# Editing a helical minibinder against a cold-shock domain protein

The target is a cold-shock domain (CSD) protein from Alphaproteobacteria, possibly only part of the full chain. Its binding site spans two patches of exposed aromatic side chains on β-strands, bordered by charged loops.

Target sequence: MQPQQNQTETDAESEPAVRVEGRVKWFDPAKGYGFVVPDAGTDGSGLKRDVLLHISVMRKFGRDQAQEGARIVCTVATRDRGYQVEEVLELAVIEEEGEAEAGGPLEVVLVKWFNRTKGYGFVQRRDDPEDIFIHMVVVRKAGIEDLQPGQALLASVGKGQKGRHIISAKLPP

The binder has 67 residues, forming two helices joined by a loop.

Starting sequence: HLSKQMKAFFRRWYKSLKERLEDAEEKMEEMANDPEPDEEYEELFEMLMKNYKELKEEIKDVKEILQ

In silico complex, binder last:
């Protein structure tokens, strides 16, 4: 007698992971987490709360960054403790911002200061008092482990919605 | 002396930090309703609490920069 009924009452089988489409609200790789804002569901499958996205899940997908506003498809564990991404299935990359903001040619800039804990700092052009923002993302893309005050970089400077900032950088030869 | 552009940048950054602090608080509040905390819960909550404290310090730092 093989009963085929709803007697499997284990917690592991009551609420399987839910497939979610949405957008990255924000993700901070230095802090190791961020959030996903789910799209509104049309048939009751949409989640009503932001979903925690942990860096360990991102690393299983093969990335350590997620851009604010990027489209994401993932599975979500729904528990009494709230929603958490279980697995990333797709994650868009927003490429045009740095290139579309028409960064200038490479030029020498000097590091004013950089705080690795906060993930940002400032550089200056020679003979220009204007500070130029540099984010850790740019530093990591360049393969640079640390920046010291007074250090020279070759960098492309752009102007975006956040003001003047470094689009790309590298160590001088 | 901060330029007008850098002040605007830090004001936007400040707003972003405040949003992230709220998100961390809300998540920790959600997690407080879990009737069966386990090791995964404790690790996640410790991470959130650590980052919440760091966000408060970052907010304080940005406020000082904007003064």
């Amino acid at each position: 007698m093989q009963p085929q009924q709803n007697q499997t009452e284990t917690d592991a089988e009551s609420e399987p992971a839910v497939r979610v489409e949405g957008r990255v609200k924000w993700f901070d790789p230095a802090k190791g987490y961020g959030f996903v804002v789910p799209d509104a569901g049309t048939d009751g499958s949409g989640l009503k709360r932001d979903v925690l996205l942990h860096i360990s899940v991102m690393r299983k997908f093969g990335r350590d960054q997620a851009q604010e506003g990027a489209r994401i498809v993932c599975t979500v564990a729904t528990r009494d403790r709230g929603y958490q991404v279980e697995e990333v299935l797709e994650l868009a990359v927003i490429e045009e911002e740095g290139e579309a903001e028409a960064g200038g040619p490479l030029e020498v800039v000097l590091v004013k200061w950089f705080n690795r804990t906060k993930g940002y700092g400032f550089v200056q052009r020679r003979d220009d008092p204007e500070d130029i923002f540099i984010h850790m993302v740019v530093v990591r893309k360049a393969g640079i482990e640390d920046l010291q005050p007074g250090q020279a970089l070759l960098a492309s400077v752009g102007k975006g919605q956040k003001g003047r900032h470094i689009i790309s950088a590298k160590l001088p030869p | 002396h901060l330029s007008k552009q850098m002040k605007a940048f830090f004001r936007r950054w400040y707003k972003s930090l405040k949003e992230r602090l709220e998100d961390a608080e809300e998540k920790m509040e959600e997690m407080a309703n879990d009737p069966e905390p386990d090791e995964e819960y404790e690790e996640l909550f410790e991470m959130l609490m650590k980052n919440y404290k760091e966000l408060k310090e970052e907010i304080k730092d940005v406020k000082e920069i904007l003064q």

One target patch includes W26, Y33 and F35, and the other W113, Y120, F122 and F133. Edited residues always belong to the binder, and their contact partners to the target. Each trial starts from the parent, the best design so far, and its edits carry forward only if it scores above that parent. All structures and outcomes here are computed rather than measured, so real binding may differ.

## Trial 1: E30->D and E36->F

E30 in helix 1 forms a salt bridge with target R49, while loop residue E36 has no steady partner. The variant scores far below the parent, and cannot be placed reliably on the target. A shortened acid or an exposed phenyl ring could be responsible.

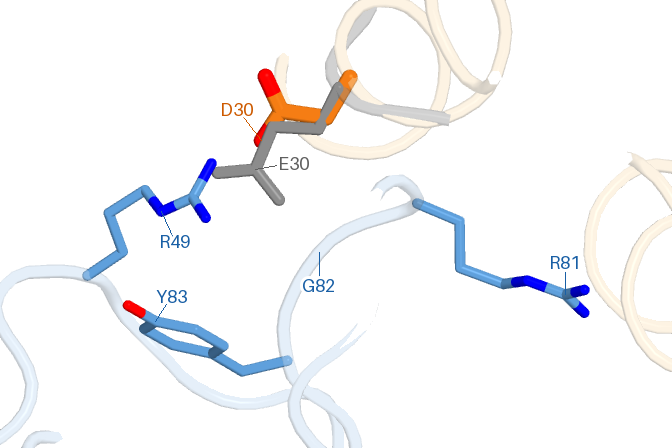
E30->D laid onto the parent's pose, with the old side chain gray, the new one orange, and target R49, R81, G82 and Y83 blue. In every panel, a dashed line is a polar contact in that particular model; the text counts only contacts that most of the models share.

## Trial 2: F10->Y and E58->G

F10 in helix 1 rests against Y120 and F122, and E58 in helix 2 pairs with K31. The modelled interface deteriorates sharply, leaving no dependable pose. The added hydroxyl may be costly to bury, or glycine may weaken the helix while removing a charge.

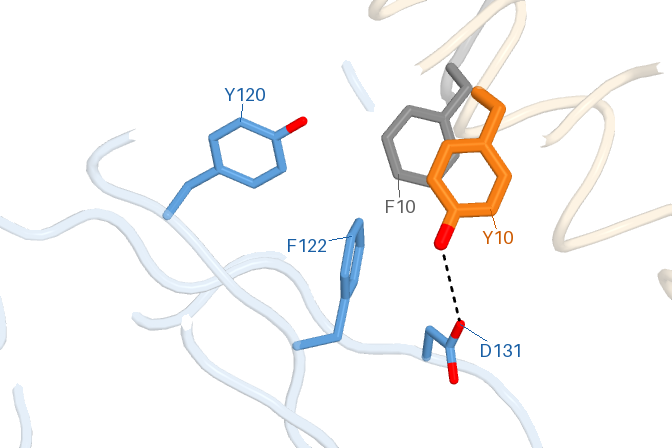
F10->Y beside target Y120, F122 and D131.

## Trial 3: E19->Y

E19 in helix 1 lies against K25. The edit is predicted to diminish binding greatly. The binder's placement becomes uncertain, so contacts offer no explanation, though an acid plausibly suits the neighbouring lysine better.

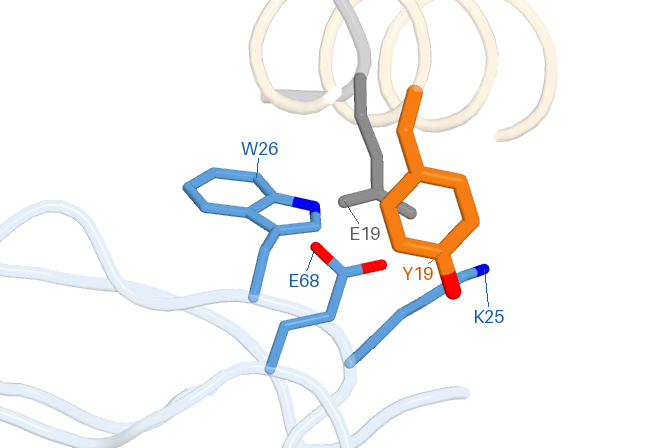
E19->Y near target K25, W26 and E68.

## Trial 4: D34->K and M47->L

Loop residue D34 pairs with R81, and M47 in helix 2 touches Y33 and H54. Together the edits score far below the parent, with no convincing binding mode. Reversing the charge beside an arginine is a likely cause, but is not tested alone.

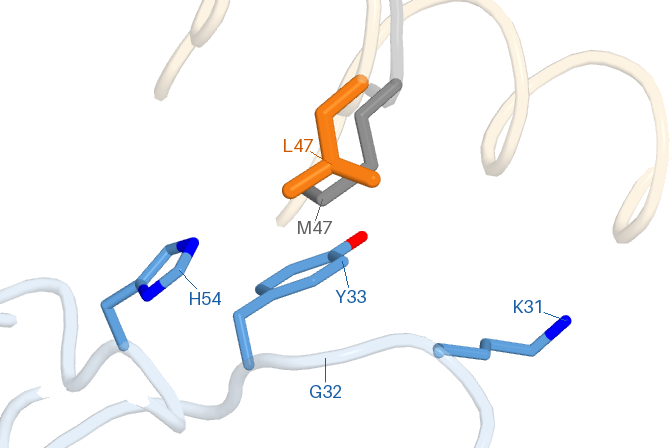
M47->L beside target Y33 and H54.

## Trial 5: I65->D

I65, near the end of helix 2, makes no lasting target contact. The modelled interface improves, and this becomes the parent. D65 forms a salt bridge with K118 and a hydrogen bond to Y120, and binder E64 now pairs with K118 too. The carboxylate probably anchors the helix end.

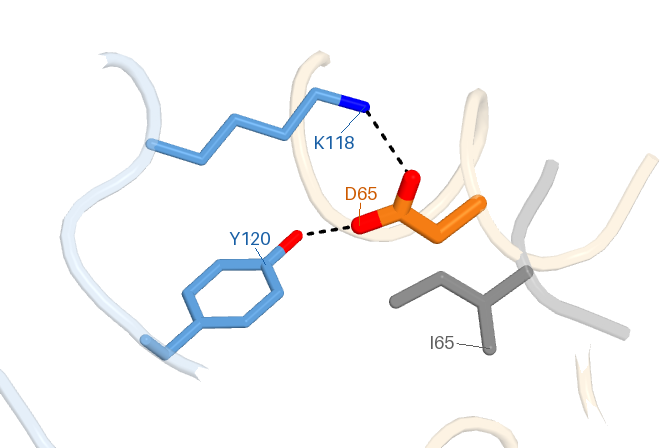
I65->D with target K118 and Y120.

## Trial 6: W13->F and E58->H

W13 in helix 1 spans Y120, F133 and K162, while E58 pairs with K31. Predicted binding diminishes steeply. F13 retains only Y120, and H58 turns to K118, hydrogen bonding to its backbone. Both the smaller ring and the lost salt bridge may matter.

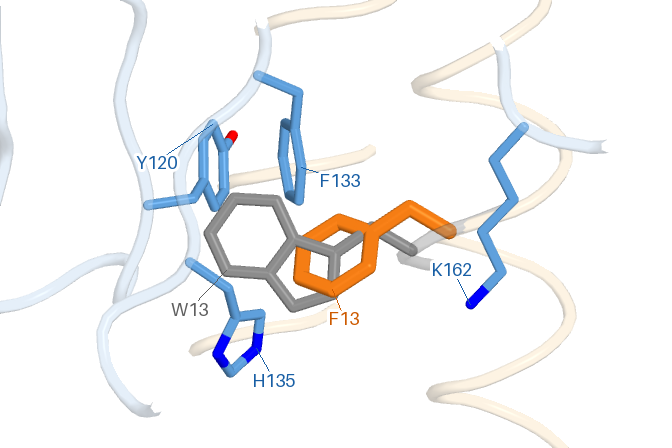
W13->F among target Y120, F133, H135 and K162.

## Trial 7: M31->W

M31, late in helix 1, leans on R81. Tryptophan scores below the parent. It settles against L52, which binder L44 no longer touches, suggesting that the bulky ring displaces existing packing.

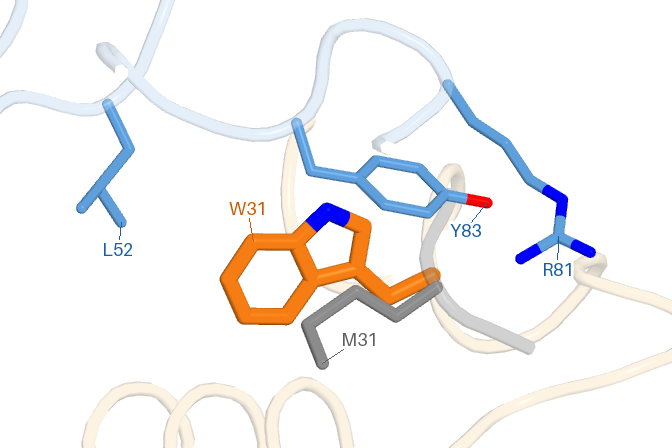
M31->W near target L52, R81 and Y83.

## Trial 8: L48->A

L48 in helix 2 sits against Y33. The modelled interface deteriorates severely. Alanine makes no steady contact, probably leaving a gap where leucine covers the aromatic patch.

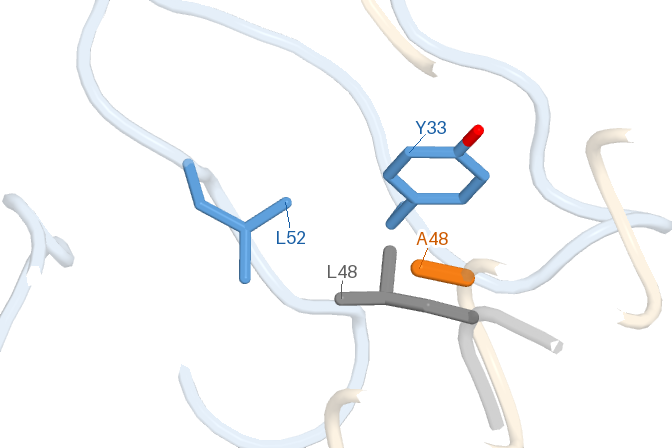
L48->A beside target Y33 and L52.

## Trial 9: M6->T and D34->N

M6 in helix 1 touches F122 and D131, and D34 pairs with R81 but lies near the acidic D80. The variant scores about level with the parent, which stays. T6 keeps F122 and hydrogen bonds to D131, while N34 exchanges its salt bridge for a hydrogen bond to the D80 backbone. Gains and losses may cancel.

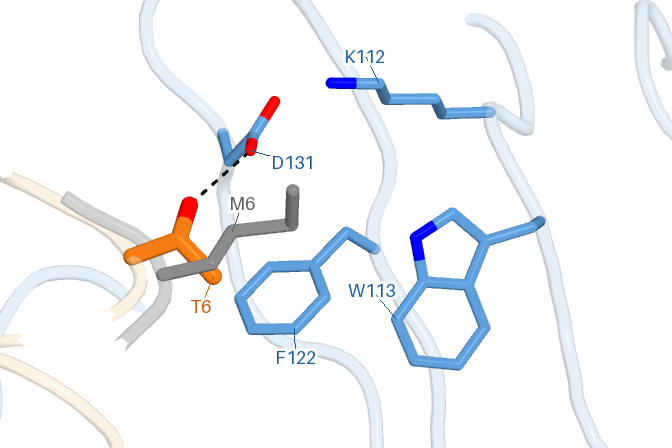
M6->T among target K112, W113, F122 and D131.

## Trial 10: Q5->S and R20->K

In helix 1, Q5 only grazes P129, E130 and D131, while R20 lies on W26 and pairs with D28. The edits are predicted to boost binding, and both are kept. S5 hydrogen bonds to the backbone and side chain of D131, and K20 preserves arginine's contacts. The new bonds offer an explanation, although neither edit is isolated.

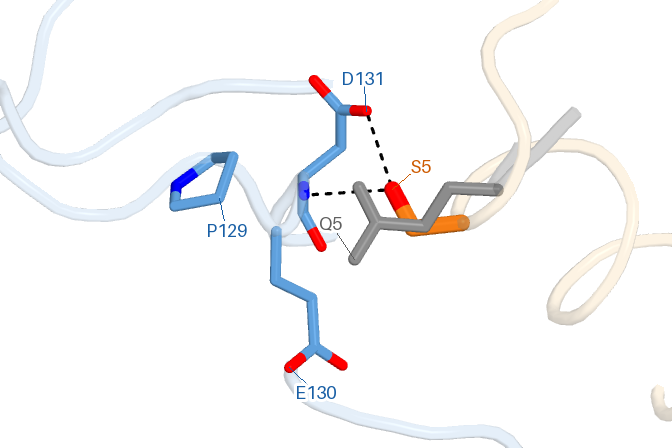
Q5->S beside target P129, E130 and D131.

## Trial 11: M6->E and F9->N

M6 now contacts K112, W113, F122 and D131. One turn along, F9 meets F122, F133, K162 and G163. This pair scores far below the parent. E6 gains a salt bridge to K112 but sits near the like-charged D131, and N9 trades most of the ring's packing for backbone hydrogen bonds. Polar contacts seem a poor substitute for this much hydrophobic cover.

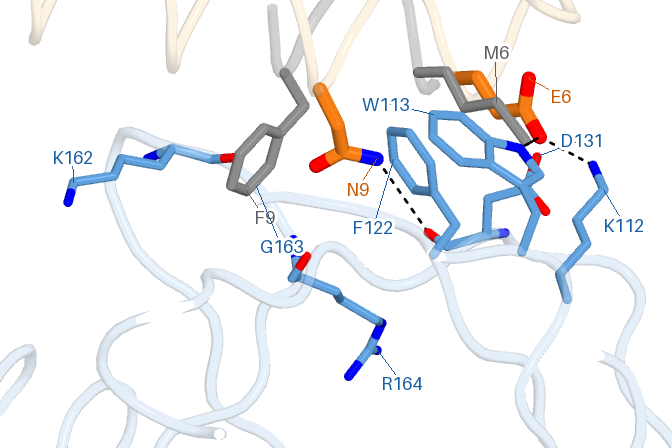
M6->E and F9->N around target K112, W113, F122, D131 and R164.

## Trial 12: M6->Y

The same methionine, lying among K112, W113, F122 and D131, changes alone. The modelled interface deteriorates. Y6 touches only the two aromatics, and binder S5 loses a hydrogen bond to D131, so the rigid ring may fit this corner poorly.

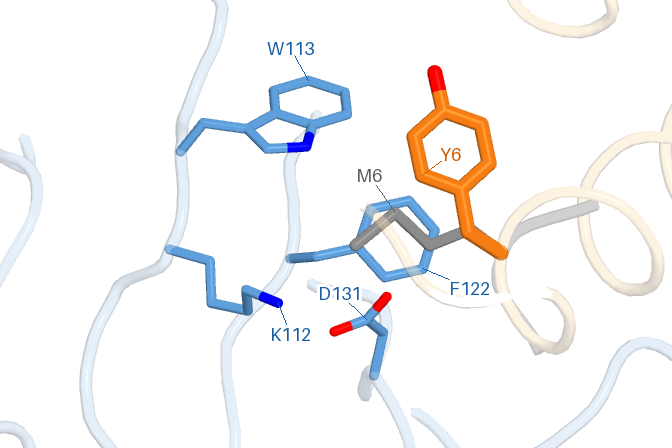
M6->Y with target K112, W113, F122 and D131.

## Trial 13: A24->Y and D34->E

A24 in helix 1 brushes Y33, and D34 engages R81 and Y83. The result falls far below the parent. E34 keeps both partners and Y24 reaches W26, but binder E19, L48 and L55 lose packing contacts. The tyrosine may be wedging the surfaces apart.

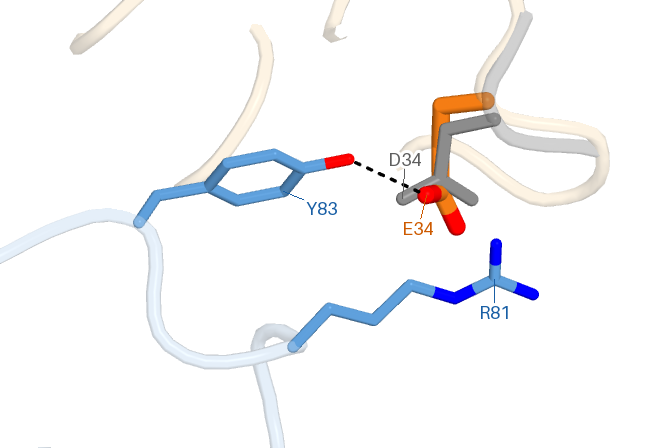
D34->E near target R81 and Y83, with the old binder laid onto the new pose.

## Trial 14: S3->A and K27->E

Near the N-terminus, S3 hydrogen bonds to D131. K27 in helix 1 crosses F35 and L52 to bond with the backbones of D50 and Y83. The edits are expected to diminish binding. E27 keeps the packing, but both positions lose their hydrogen bonds, presumably because neither new side chain is a donor.

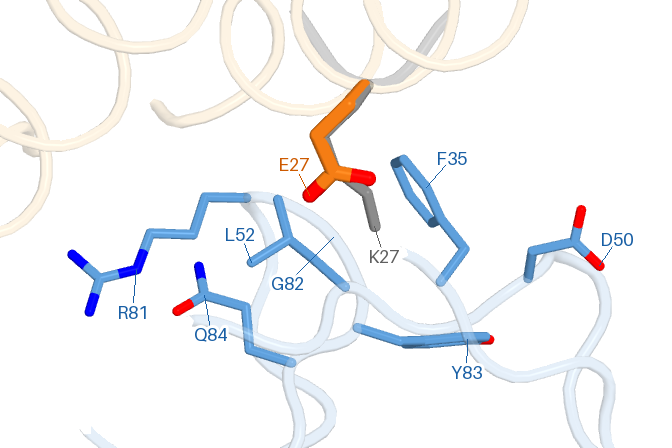
K27->E among target F35, D50, L52 and Y83.

## Trial 15: M31->I and L44->I

M31 now rests on Y83, and L44 in helix 2 on L52. Predicted binding is essentially unchanged, so the parent stays. I31 holds Y83 while I44 only skims L52 and Q84, suggesting some tolerance for similarly sized aliphatic residues.

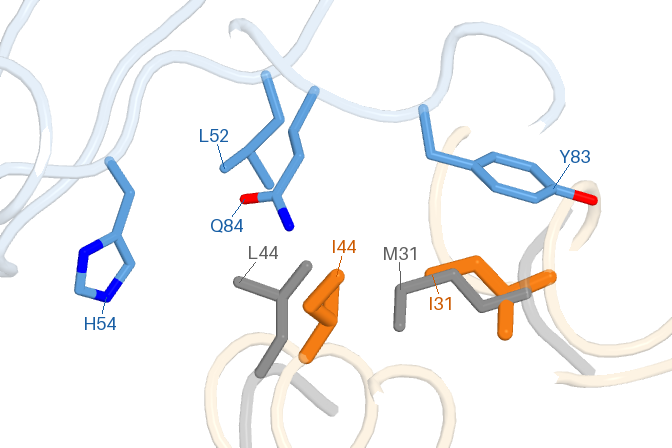
L44->I and M31->I near target L52, H54, Y83 and Q84.

## Trial 16: F10->L and A24->T

F10 contacts W113, Y120 and F122, while A24 scarcely reaches Y33. The variant scores above the parent and replaces it. L10 keeps Y120 and F122, T24 hydrogen bonds to Y33, and binder L2, F9 and W13 pick up W113, H165 and H135, respectively. Better seating, the new hydroxyl or both may contribute.

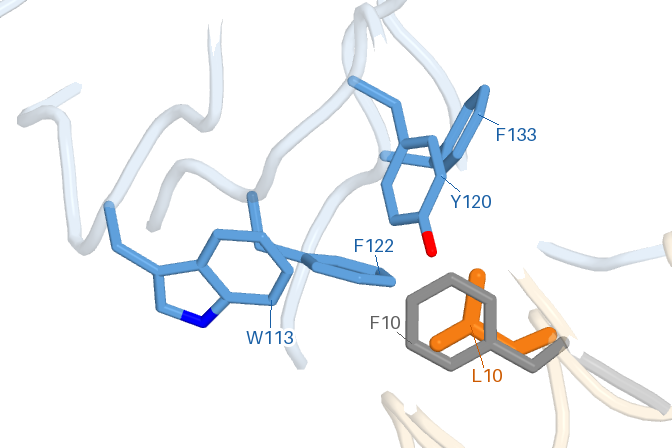
F10->L among target W113, Y120, F122 and F133.

## Trial 17: M6->R and D65->N

M6 nestles among K112, W113, F122 and D131, and D65 bonds to K118 and Y120. The modelled interface deteriorates. R6 pairs with D131 but approaches the positive K112, and binder S3 and S5 lose hydrogen bonds to D131. N65 hardly reaches its former partners. Either change could explain the decline.

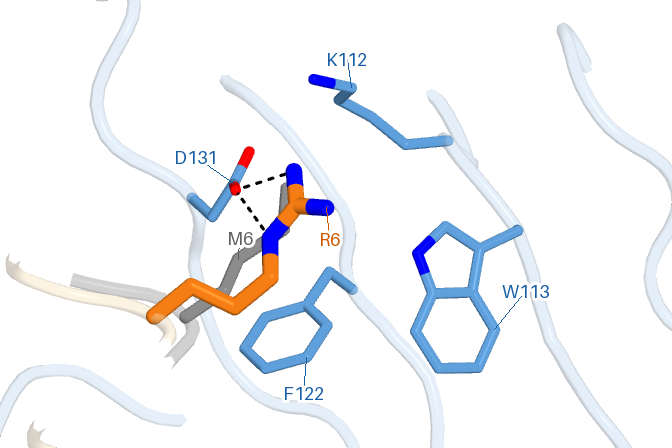
M6->R beside target K112, W113, F122 and D131.

## Trial 18: M47->W

M47 lies against Y33. Tryptophan scores about the same and is not kept. It adds contacts with G32 and H54, perhaps offset by binder N51 losing its packing against K31.

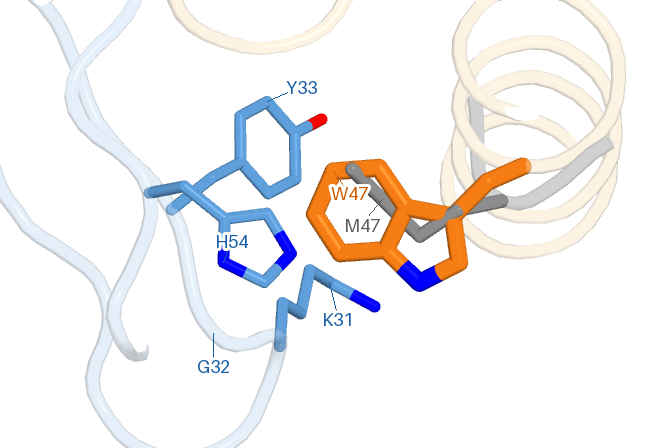
M47->W near target K31, G32, Y33 and H54.

## Trial 19: F9->N and M47->L

F9 is surrounded by F122, F133, K162, G163 and H165, and M47 touches Y33. The combination is predicted to diminish binding. L47 retains Y33, whereas N9 keeps only F122 and F133. Losing the ring is the likelier cause, consistent with trial 11, though F9->N is never tested alone.

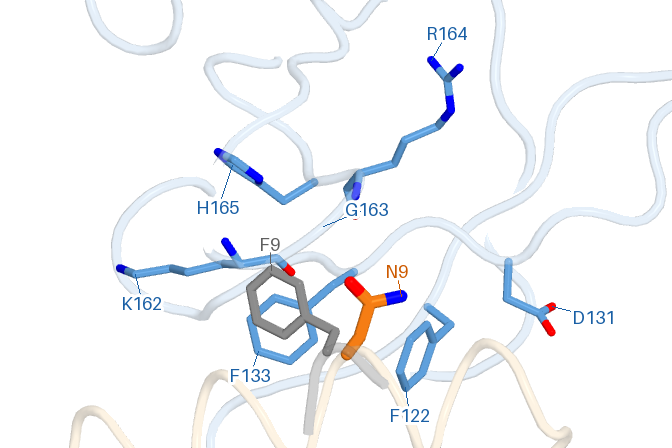
F9->N among target F122, F133, K162, G163 and H165.

## The final design

The best design comes from trial 16 and carries Q5->S, F10->L, R20->K, A24->T and I65->D. It scores far above the start, with a confidently predicted interface.

Final sequence: HLSKSMKAFLRRWYKSLKEKLEDTEEKMEEMANDPEPDEEYEELFEMLMKNYKELKEEIKDVKEDLQ

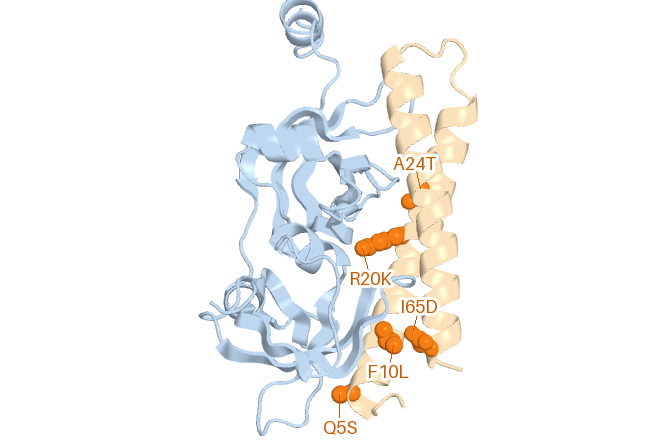
The final complex, with the target pale blue, the binder pale orange, and side chains that differ from the start as orange spheres.

## What this target wants from a binder

The predictions favor hydrophobic cover on both aromatic patches. Around target Y120, F122 and F133, the binder supplies flexible M6, aromatic F9 and W13, and aliphatic L10. On target Y33, leucine at 48 has direct support from a single edit, while position 47 accepts a larger ring.

Around these cores, the favored design uses small hydroxyl side chains: S3 and S5 for target D131, and T24 for target Y33. Binder lysines 20 and 27 lie across aromatic rings and end at polar partners. Acids face the basic rim, most clearly D65 at target K118 and E19 beside target K25. The evidence for binder E30 and E58 comes only from paired edits.

The predictions argue against shrinking binder L48 to alanine or placing large aromatics at 6, 19 or 31. Less certainly, they disfavor bulk at 24, a charge at 6, loss of the ring at 9, and charge reversal at 27 or 34.